Reshaping a nanobody against gamma-glutamylcyclotransferase

The surface we are looking at belongs to a gamma-glutamylcyclotransferase from unclassified Zobellviridae. Our nanobody covers a patch of helices and loops, where aromatic side chains lie close to acidic ones.

Here is the target: MHKLIAVYGSLREGLHNHCVLNGAEKVGNTIIKGWDMFSLGGFPYVLKGEGDVVIEVYKVDNSDTLEDLDCLEGYPTFYDRVDDLDTEFGKASMYFMHNHYTVGNPAVESGDWFDYTTNGGR

And here is the starting nanobody: QVQLQESGGGLVQAGGSLRLSCAASGTIDGLPSMGWYRQAPGKEREFVATINSVGFPLYADSVKGRFTISRDNAKNTVYLQMNSLKPEDTAVYYCAVGRGPLTPREKFYDYWGQGTQVTVSS

Co-folded model of the target and the binder:
């Protein structure tokens, strides 16, 4: 069985955790609405809101890779996961955080973590 | 590119306490998990505790309630306060820096210290 995984942070192509996807097929890039992104420094989180988030979607059909993703993200202890995210590519899973970490963290107003990290945090 | 230096190990009687420190230097991509593993003679290395950049900890069941992990982000230093020590806690303790926001899985820890010996006498 395969699962569509929407990634917005360190798992994105060109970023340091991308290899955890273990060569999964990239389905495409898109923007999802209704989420706000914030920085924890070396990685971001998203929570439900009014913003836009740039995502990449991958087809993951390896159960070990799915388990590695949950473990990497500290699910369900640190990150939670939505499994019914609507995208133009179909329903996807995405890791997100509840709002208790929003105070004091810089907003990533563009919703684009790749741009944020490659352009010095702006 | 990350160098880790453990300190604080030693010999202690059962029921005693020790505090381990681990300072990280060099370039760290983001603010990863910092944690502790241990290896007793003739045994596999096992997870002890990890803590992420926002101070959220995770512990192995065998140490919960006795050990406390903390970190000082300004100094890139992680600490392990070990109380109520038992002879079974005798091991070399390794500091490690991991890629994920919070994970006990050894495969996600890319940088390792040389270890510090903790010996608990009966």
């Amino acid at each position: 069985m395969h699962k569509l995984i929407a990634v917005y942070g360190s798992l994105r192509e060109g970023l340091h955790n991308h290899c955890v996807l273990n060569g999964a097929e990239k389905v495409g890039n898109t923007i999802i609405k209704g989420w706000d992104m914030f920085s924890l420094g070396g990685f971001p989180y998203v929570l439900k809101g009014e913003g836009d988030v740039v995502i990449e979607v991958y087809k993951v059909d390896n159960s070990d890779t799915l388990e590695d993703l949950d473990c990497l993200e500290g699910y369900p202890t640190f990150y939670d996961r939505v499994d019914d995210l609507d995208t133009e590519f179909g329903k996807a899973s995405m890791y997100f955080m509840h709002n208790h970490y929003t105070v004091g963290n810089p907003a990533v107003e563009s919703g684009d973590w790749f741009d944020y990290t490659t352009n010095g945090g702006r | 590119q990350v160098q880790l230096q453990e300190s604080g190990g030693g010999l202690v009687q059962a029921g005693g306490s020790l505090r381990l420190s681990c300072a990280a230097s060099g370039t760290i991509d983001g603010l990863p998990s910092m944690g502790w593993y241990r290896q007793a003679p003739g045994k596999e290395r096992e997870f002890v505790a990890t803590i992420n950049s926002v101070g959220f900890p995770l512990y192995a069941d065998s140490v919960k309630g006795r050990f406390t992990i903390s970190r000082d982000n300004a100094k890139n230093t992680v600490y392990l306060q070990m109380n109520s020590l038992k002879p079974e806690d005798t091991a070399v303790y390794y500091c490690a820096v991991g890629r994920g926001p919070l994970t006990p899985r050894e495969k996600f820890y890319d940088y390792w210290g040389q270890g510090t010996q903790v010996t608990v006498s009966s």

Every structure and binding outcome you will meet comes from a prediction model, with nothing measured at the bench. Residues are numbered sequentially along each chain, without an antibody numbering scheme.

At the outset, the binder's CDR2 loop lies against target L40, T77, F78 and Y101. Its CDR3 reaches target F43, F78 and Y79 and runs along the helix bearing D68, C71 and L72. Each design makes one replacement in the best design so far.

Grafting F56->M onto the starting nanobody improves its predicted grip on the target. In CDR2, the phenylalanine touches target T77, F78 and Y101, and methionine keeps F78 and Y101. Elsewhere, binder P32 meets target F43 and binder R99 settles against target N17, while binder N52 leaves target F78 and binder L102 loses a backbone hydrogen bond to target G74. A flexible hydrophobic chain may let the loops seat more comfortably, and we carry M56 forward.

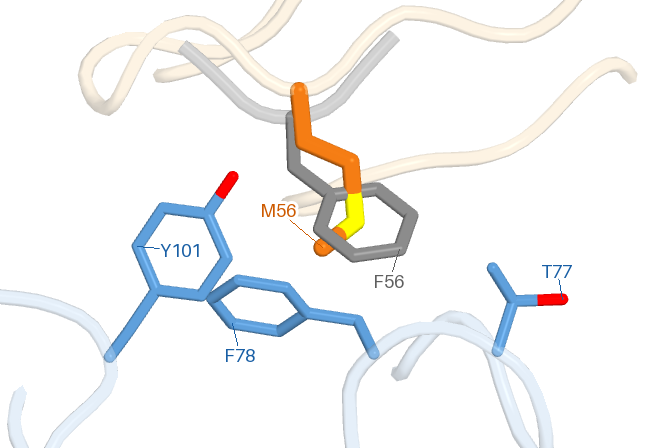
F56->M beside target T77, F78 and Y101, with the old side chain gray, the new one orange and the target's residues blue. Only one of the repeated predictions is pictured each time, with dashes for its possible hydrogen bonds; the text counts only contacts that most of the models share.

Our model suggests that L102->N hinders recognition of the target. This CDR3 leucine rests on target T77 and F78, whereas asparagine reaches only F78. Binder M56 also trades target Y101 for T77. A polar amide is probably a poorer cover for a threonine methyl and an aromatic ring, so leucine stays.

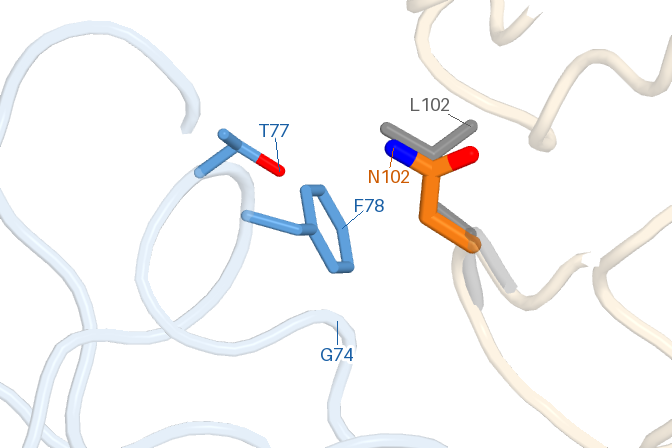
L102->N with target G74, T77 and F78.

Given F108->K, the variant is expected to fall far short of the best design so far in binding. The CDR3 phenylalanine lies against target V20, D68, C71 and L72. With lysine, the model cannot place the binder reliably, so there are no new contacts to read. A positive charge might seem a good partner for D68, but the neighbours are otherwise largely hydrophobic and likely need the ring.

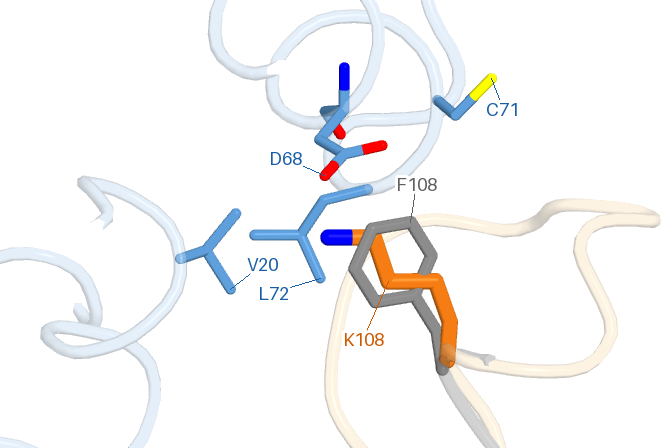
F108->K laid onto the earlier design's pose, with target V20, D68, C71 and L72.

The F108->I variant is predicted to be a much weaker binder than the best design so far. Again, no dependable arrangement of the complex emerges. Isoleucine is hydrophobic, but it is shorter and branches near the backbone, so I infer that this spot asks for phenylalanine's reach and flat shape as well. We keep F108.

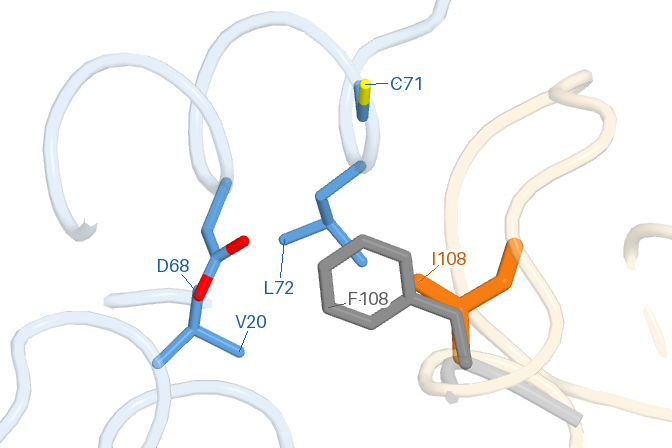
F108->I laid onto the earlier design's pose, with target V20, D68, C71 and L72.

As for G30->N, the modelled binder holds the target about as tightly as the best design so far. This CDR1 glycine makes a backbone hydrogen bond to target H16. Asparagine leans against H16 but gives up that bond. The exchange seems roughly even, and we do not adopt it here.

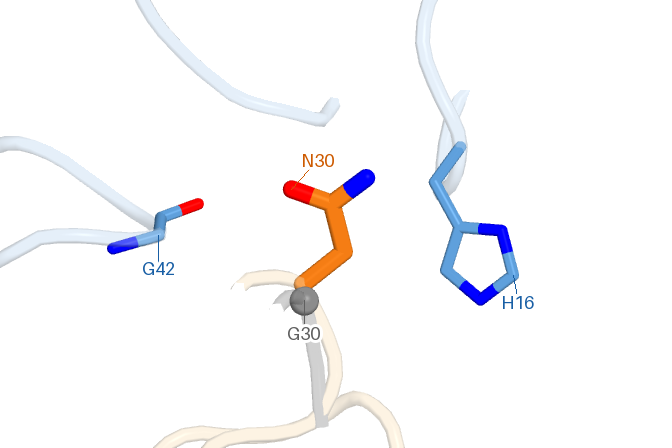
G30->N with target H16 and G42.

Putting P101->F into the best design so far strengthens its predicted hold. The CDR3 proline sits among target F43, E73, F78 and Y79. Phenylalanine keeps all of these and adds a backbone-to-backbone hydrogen bond with target L72. Its ring plausibly suits the aromatic neighbours, and unlike proline it has a backbone NH to offer.

Around it, binder N52 regains target F78 and binder M56 regains target T77. Binder R99 loses its contact with target H16 and its hydrogen bond to N17, and binder T103 loses its bond to the backbone of target C71. F101 now joins M56 in the best design so far.

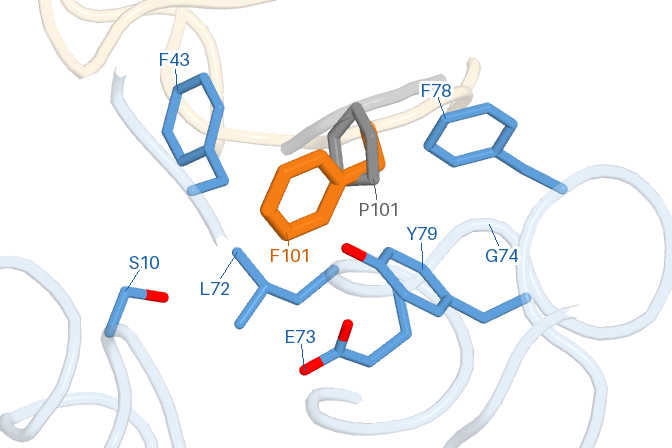
P101->F with target S10, F43, L72, E73, G74, F78 and Y79.

The model indicates that L102->F impairs recognition. Where leucine spans target T77 and F78, phenylalanine touches only T77. Binder N52 also slips off target F78, and binder M56 off target T77. The larger ring may disturb the neighbouring CDR2, and we leave it behind.

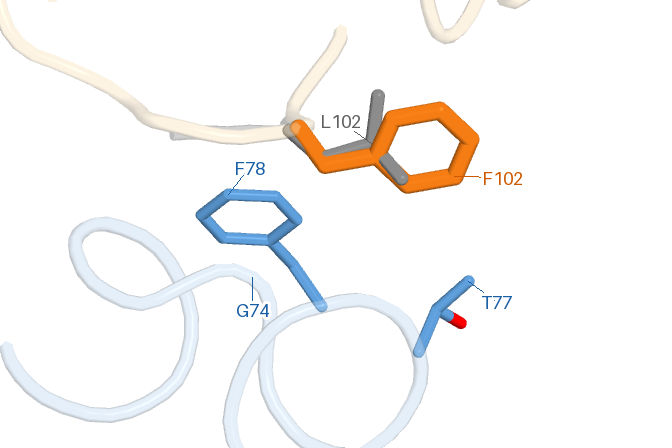
L102->F with target G74, T77 and F78.

With N52->D, we expect binding far below that of the best design so far. Yet this CDR2 position touches target F78 both before and after, and binder F101 even gains a backbone hydrogen bond with target G74. The contacts do not explain the drop. N52 remains.

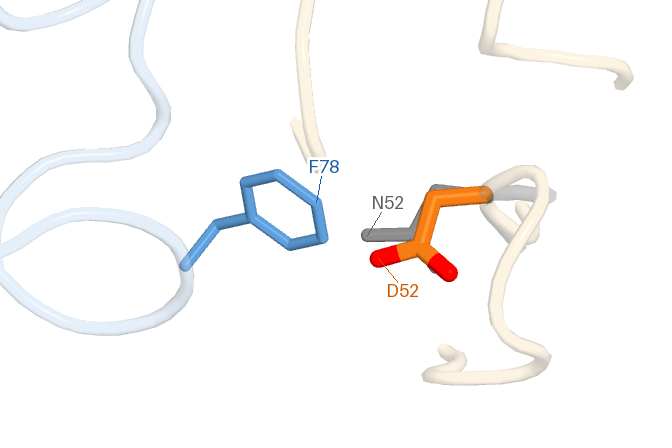
N52->D with target F78.

The N52->E variant is computed to bind much like the best design so far. Glutamate also touches target F78, binder F101 again bonds to the backbone of target G74, and binder T103 recovers its hydrogen bond to target C71. So negative charge alone cannot account for the aspartate result. Perhaps the longer chain carries its charge to a more comfortable place. With no clear gain, we stay with asparagine.

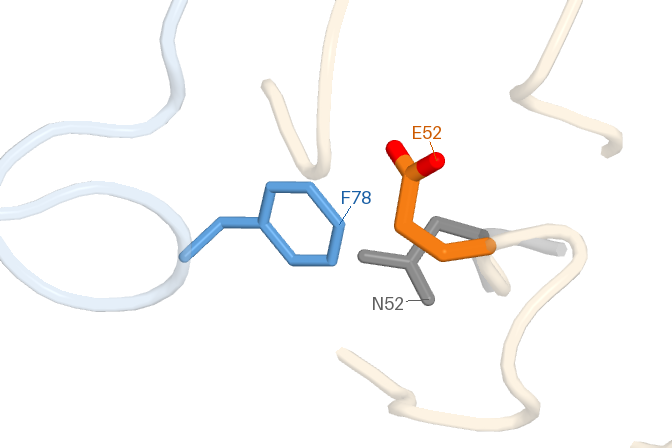
N52->E with target F78.

Turning to G100->E, the binder is predicted to hold the target far more loosely. This CDR3 glycine only grazes target L72, and with glutamate the model finds no convincing way to seat the binder. Glycine takes up little room and permits unusual backbone angles, and either property could matter right beside binder F101. We keep it.

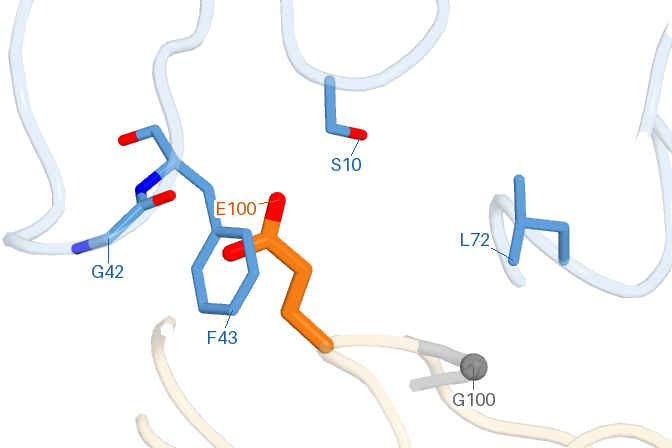
G100->E laid onto the earlier design's pose, with target S10, G42, F43 and L72.

Introducing R99->Q into the best design so far greatly loosens its modelled grip. At this stage the CDR3 arginine merely brushes target N17, C19 and L72, while glutamine sits more firmly against N17 and L72. Closer contact therefore does not explain the outcome. Arginine's length or its charge, facing an acidic target, may be what is missed, and R99 stays.

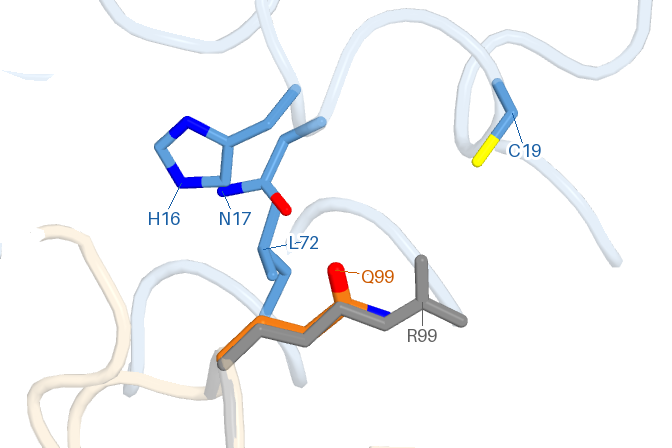
R99->Q with target H16, N17, C19 and L72.

Our calculations suggest that L102->I weakens recognition. Isoleucine keeps target T77 and picks up G74, but lets go of F78, as does binder N52. Neither asparagine, phenylalanine nor isoleucine spans both T77 and F78 from this position. That suggests a fit to leucine's particular shape, which we retain.

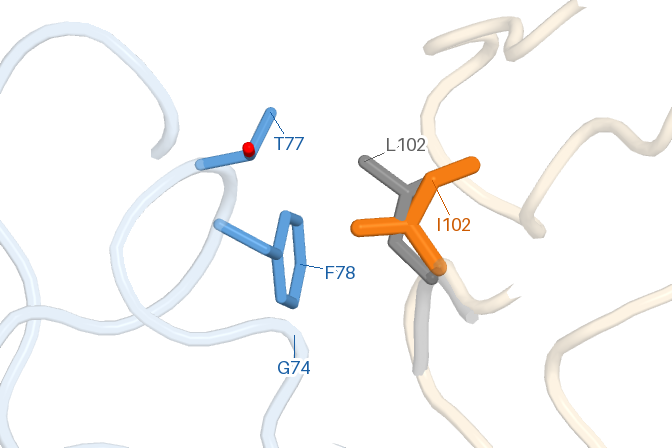
L102->I with target G74, T77 and F78.

Given K107->N, the variant is expected to trail the best design so far in binding. The CDR3 lysine forms a salt bridge with target D68. Asparagine, shorter and neutral, makes no lasting contact with the target, and binder L102 loses target F78 too. The missing charge pair is the likeliest cause, so lysine stays.

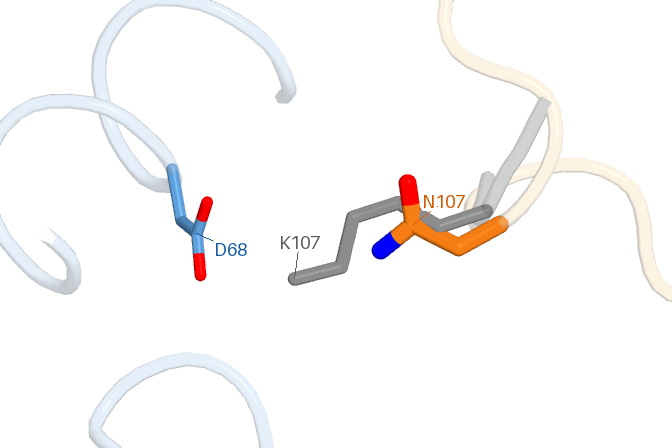
K107->N with target D68.

The G30->N variant, now made with F101 in place, is predicted to be a stronger binder than the best design so far. This time asparagine keeps the glycine's backbone hydrogen bond to target H16 while also resting against that residue. Binder R99 gains a hydrogen bond to the backbone of target H16 and a contact with L72. The same replacement was neutral earlier, so its value appears to depend on how CDR3 sits. We carry N30 forward.

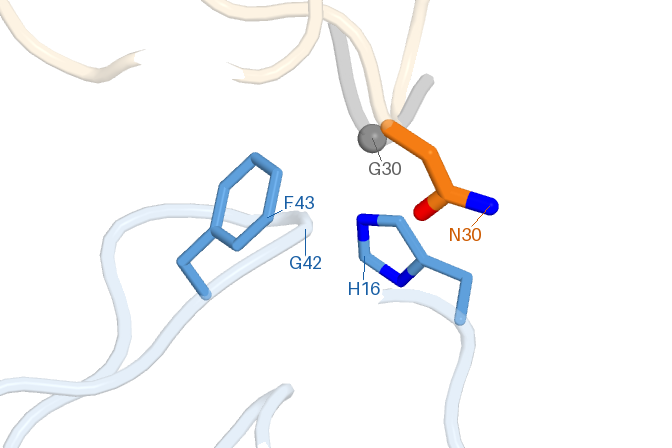
G30->N with target H16, G42 and F43.

With N30->S, the computed binding is looser than for the best design so far. Serine preserves both the backbone hydrogen bond and the contact with target H16, but binder R99 loses its own bond to H16. Asparagine may therefore help partly by positioning that arginine, something neither serine nor glycine achieves in this setting. N30 stays.

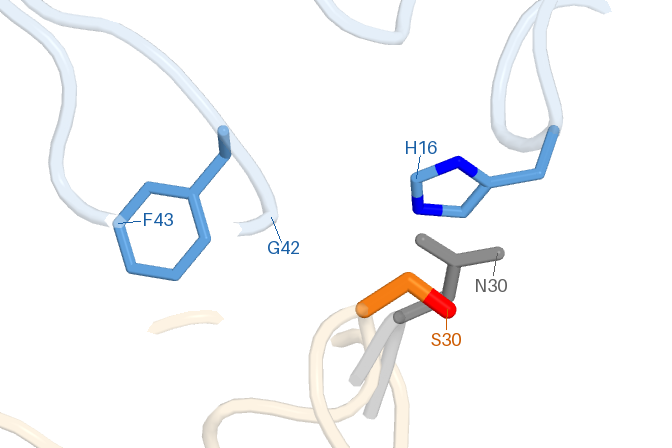
N30->S with target H16, G42 and F43.

Grafting F108->Y onto the best design so far sharply weakens its predicted grip. Phenylalanine here lies on target D68, C71 and L72, and with tyrosine the binder's placement becomes uncertain. The only addition is a hydroxyl, which may be crowded or buried without a partner. Together with lysine and isoleucine, this points to a site that is particular about both shape and polarity, and we keep the phenylalanine.

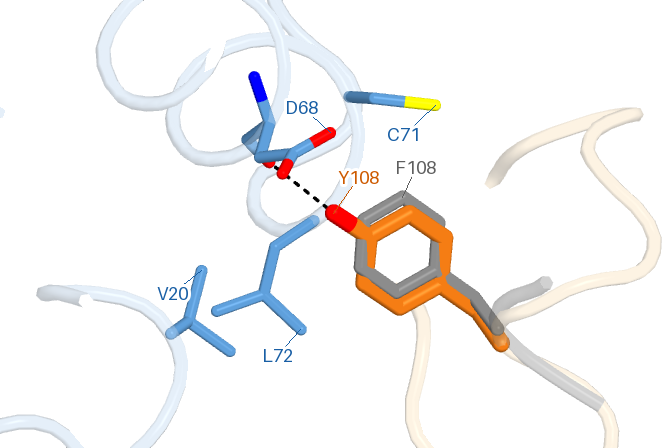
F108->Y laid onto the earlier design's pose, with target V20, D68, C71 and L72.

Our model suggests that R99->N hinders recognition of the target. The arginine now hydrogen-bonds to the backbone of target H16 and touches L72, while asparagine simply rests against H16. As with glutamine, a shorter, neutral amide seems unable to stand in for the long, charged side chain, so R99 is retained.

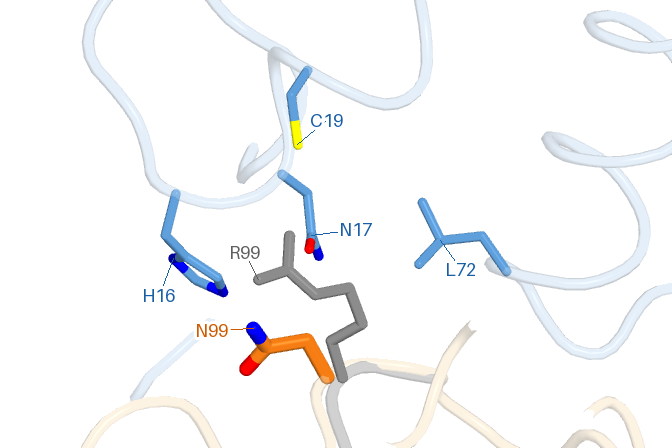
R99->N with target H16, N17, C19 and L72.

The best design overall thus combines F56->M, P101->F and G30->N. It is predicted to bind far better than the starting nanobody, and the model is confident in its interface.

Here is its sequence: QVQLQESGGGLVQAGGSLRLSCAASGTIDNLPSMGWYRQAPGKEREFVATINSVGMPLYADSVKGRFTISRDNAKNTVYLQMNSLKPEDTAVYYCAVGRGFLTPREKFYDYWGQGTQVTVSS

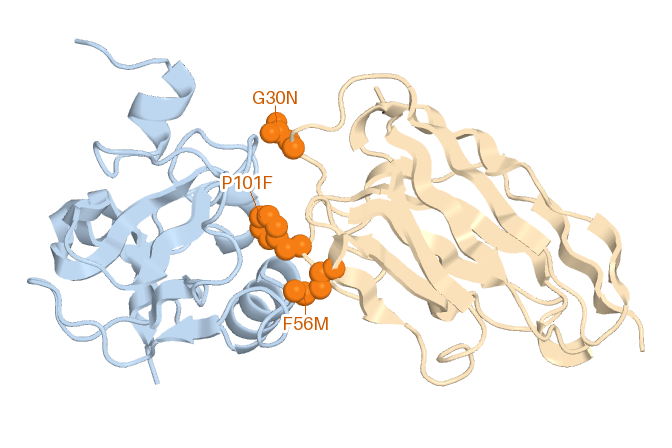
The whole final complex, with the target pale blue, the binder pale orange and the side chains that differ from the start as orange spheres.

So what does this target want from a binder? The predictions favor hydrophobic side chains of well-matched shape over its aromatic patch. That means phenylalanine at binder 101, among target F43, E73, F78 and Y79, with a backbone bond to L72. It also means leucine at binder 102 across target T77 and F78, and methionine at binder 56 against target T77, F78 and Y101. Binder P32 and V54 complete this cover, though neither was varied.

Along the target helix, the predictions favor phenylalanine at binder 108 against D68, C71 and L72, and lysine at binder 107 to pair with D68. At target H16, they favor asparagine at binder 30 together with arginine at binder 99, with the asparagine paying off once F101 is present.

The replacements to avoid most, by these predictions, are lysine, isoleucine or tyrosine at binder 108, glutamate for the glycine at 100, glutamine at 99 and aspartate at 52, where glutamate is tolerated. Asparagine at 99 or 107, serine at 30, and asparagine, phenylalanine or isoleucine at 102 carry smaller but clear predicted costs.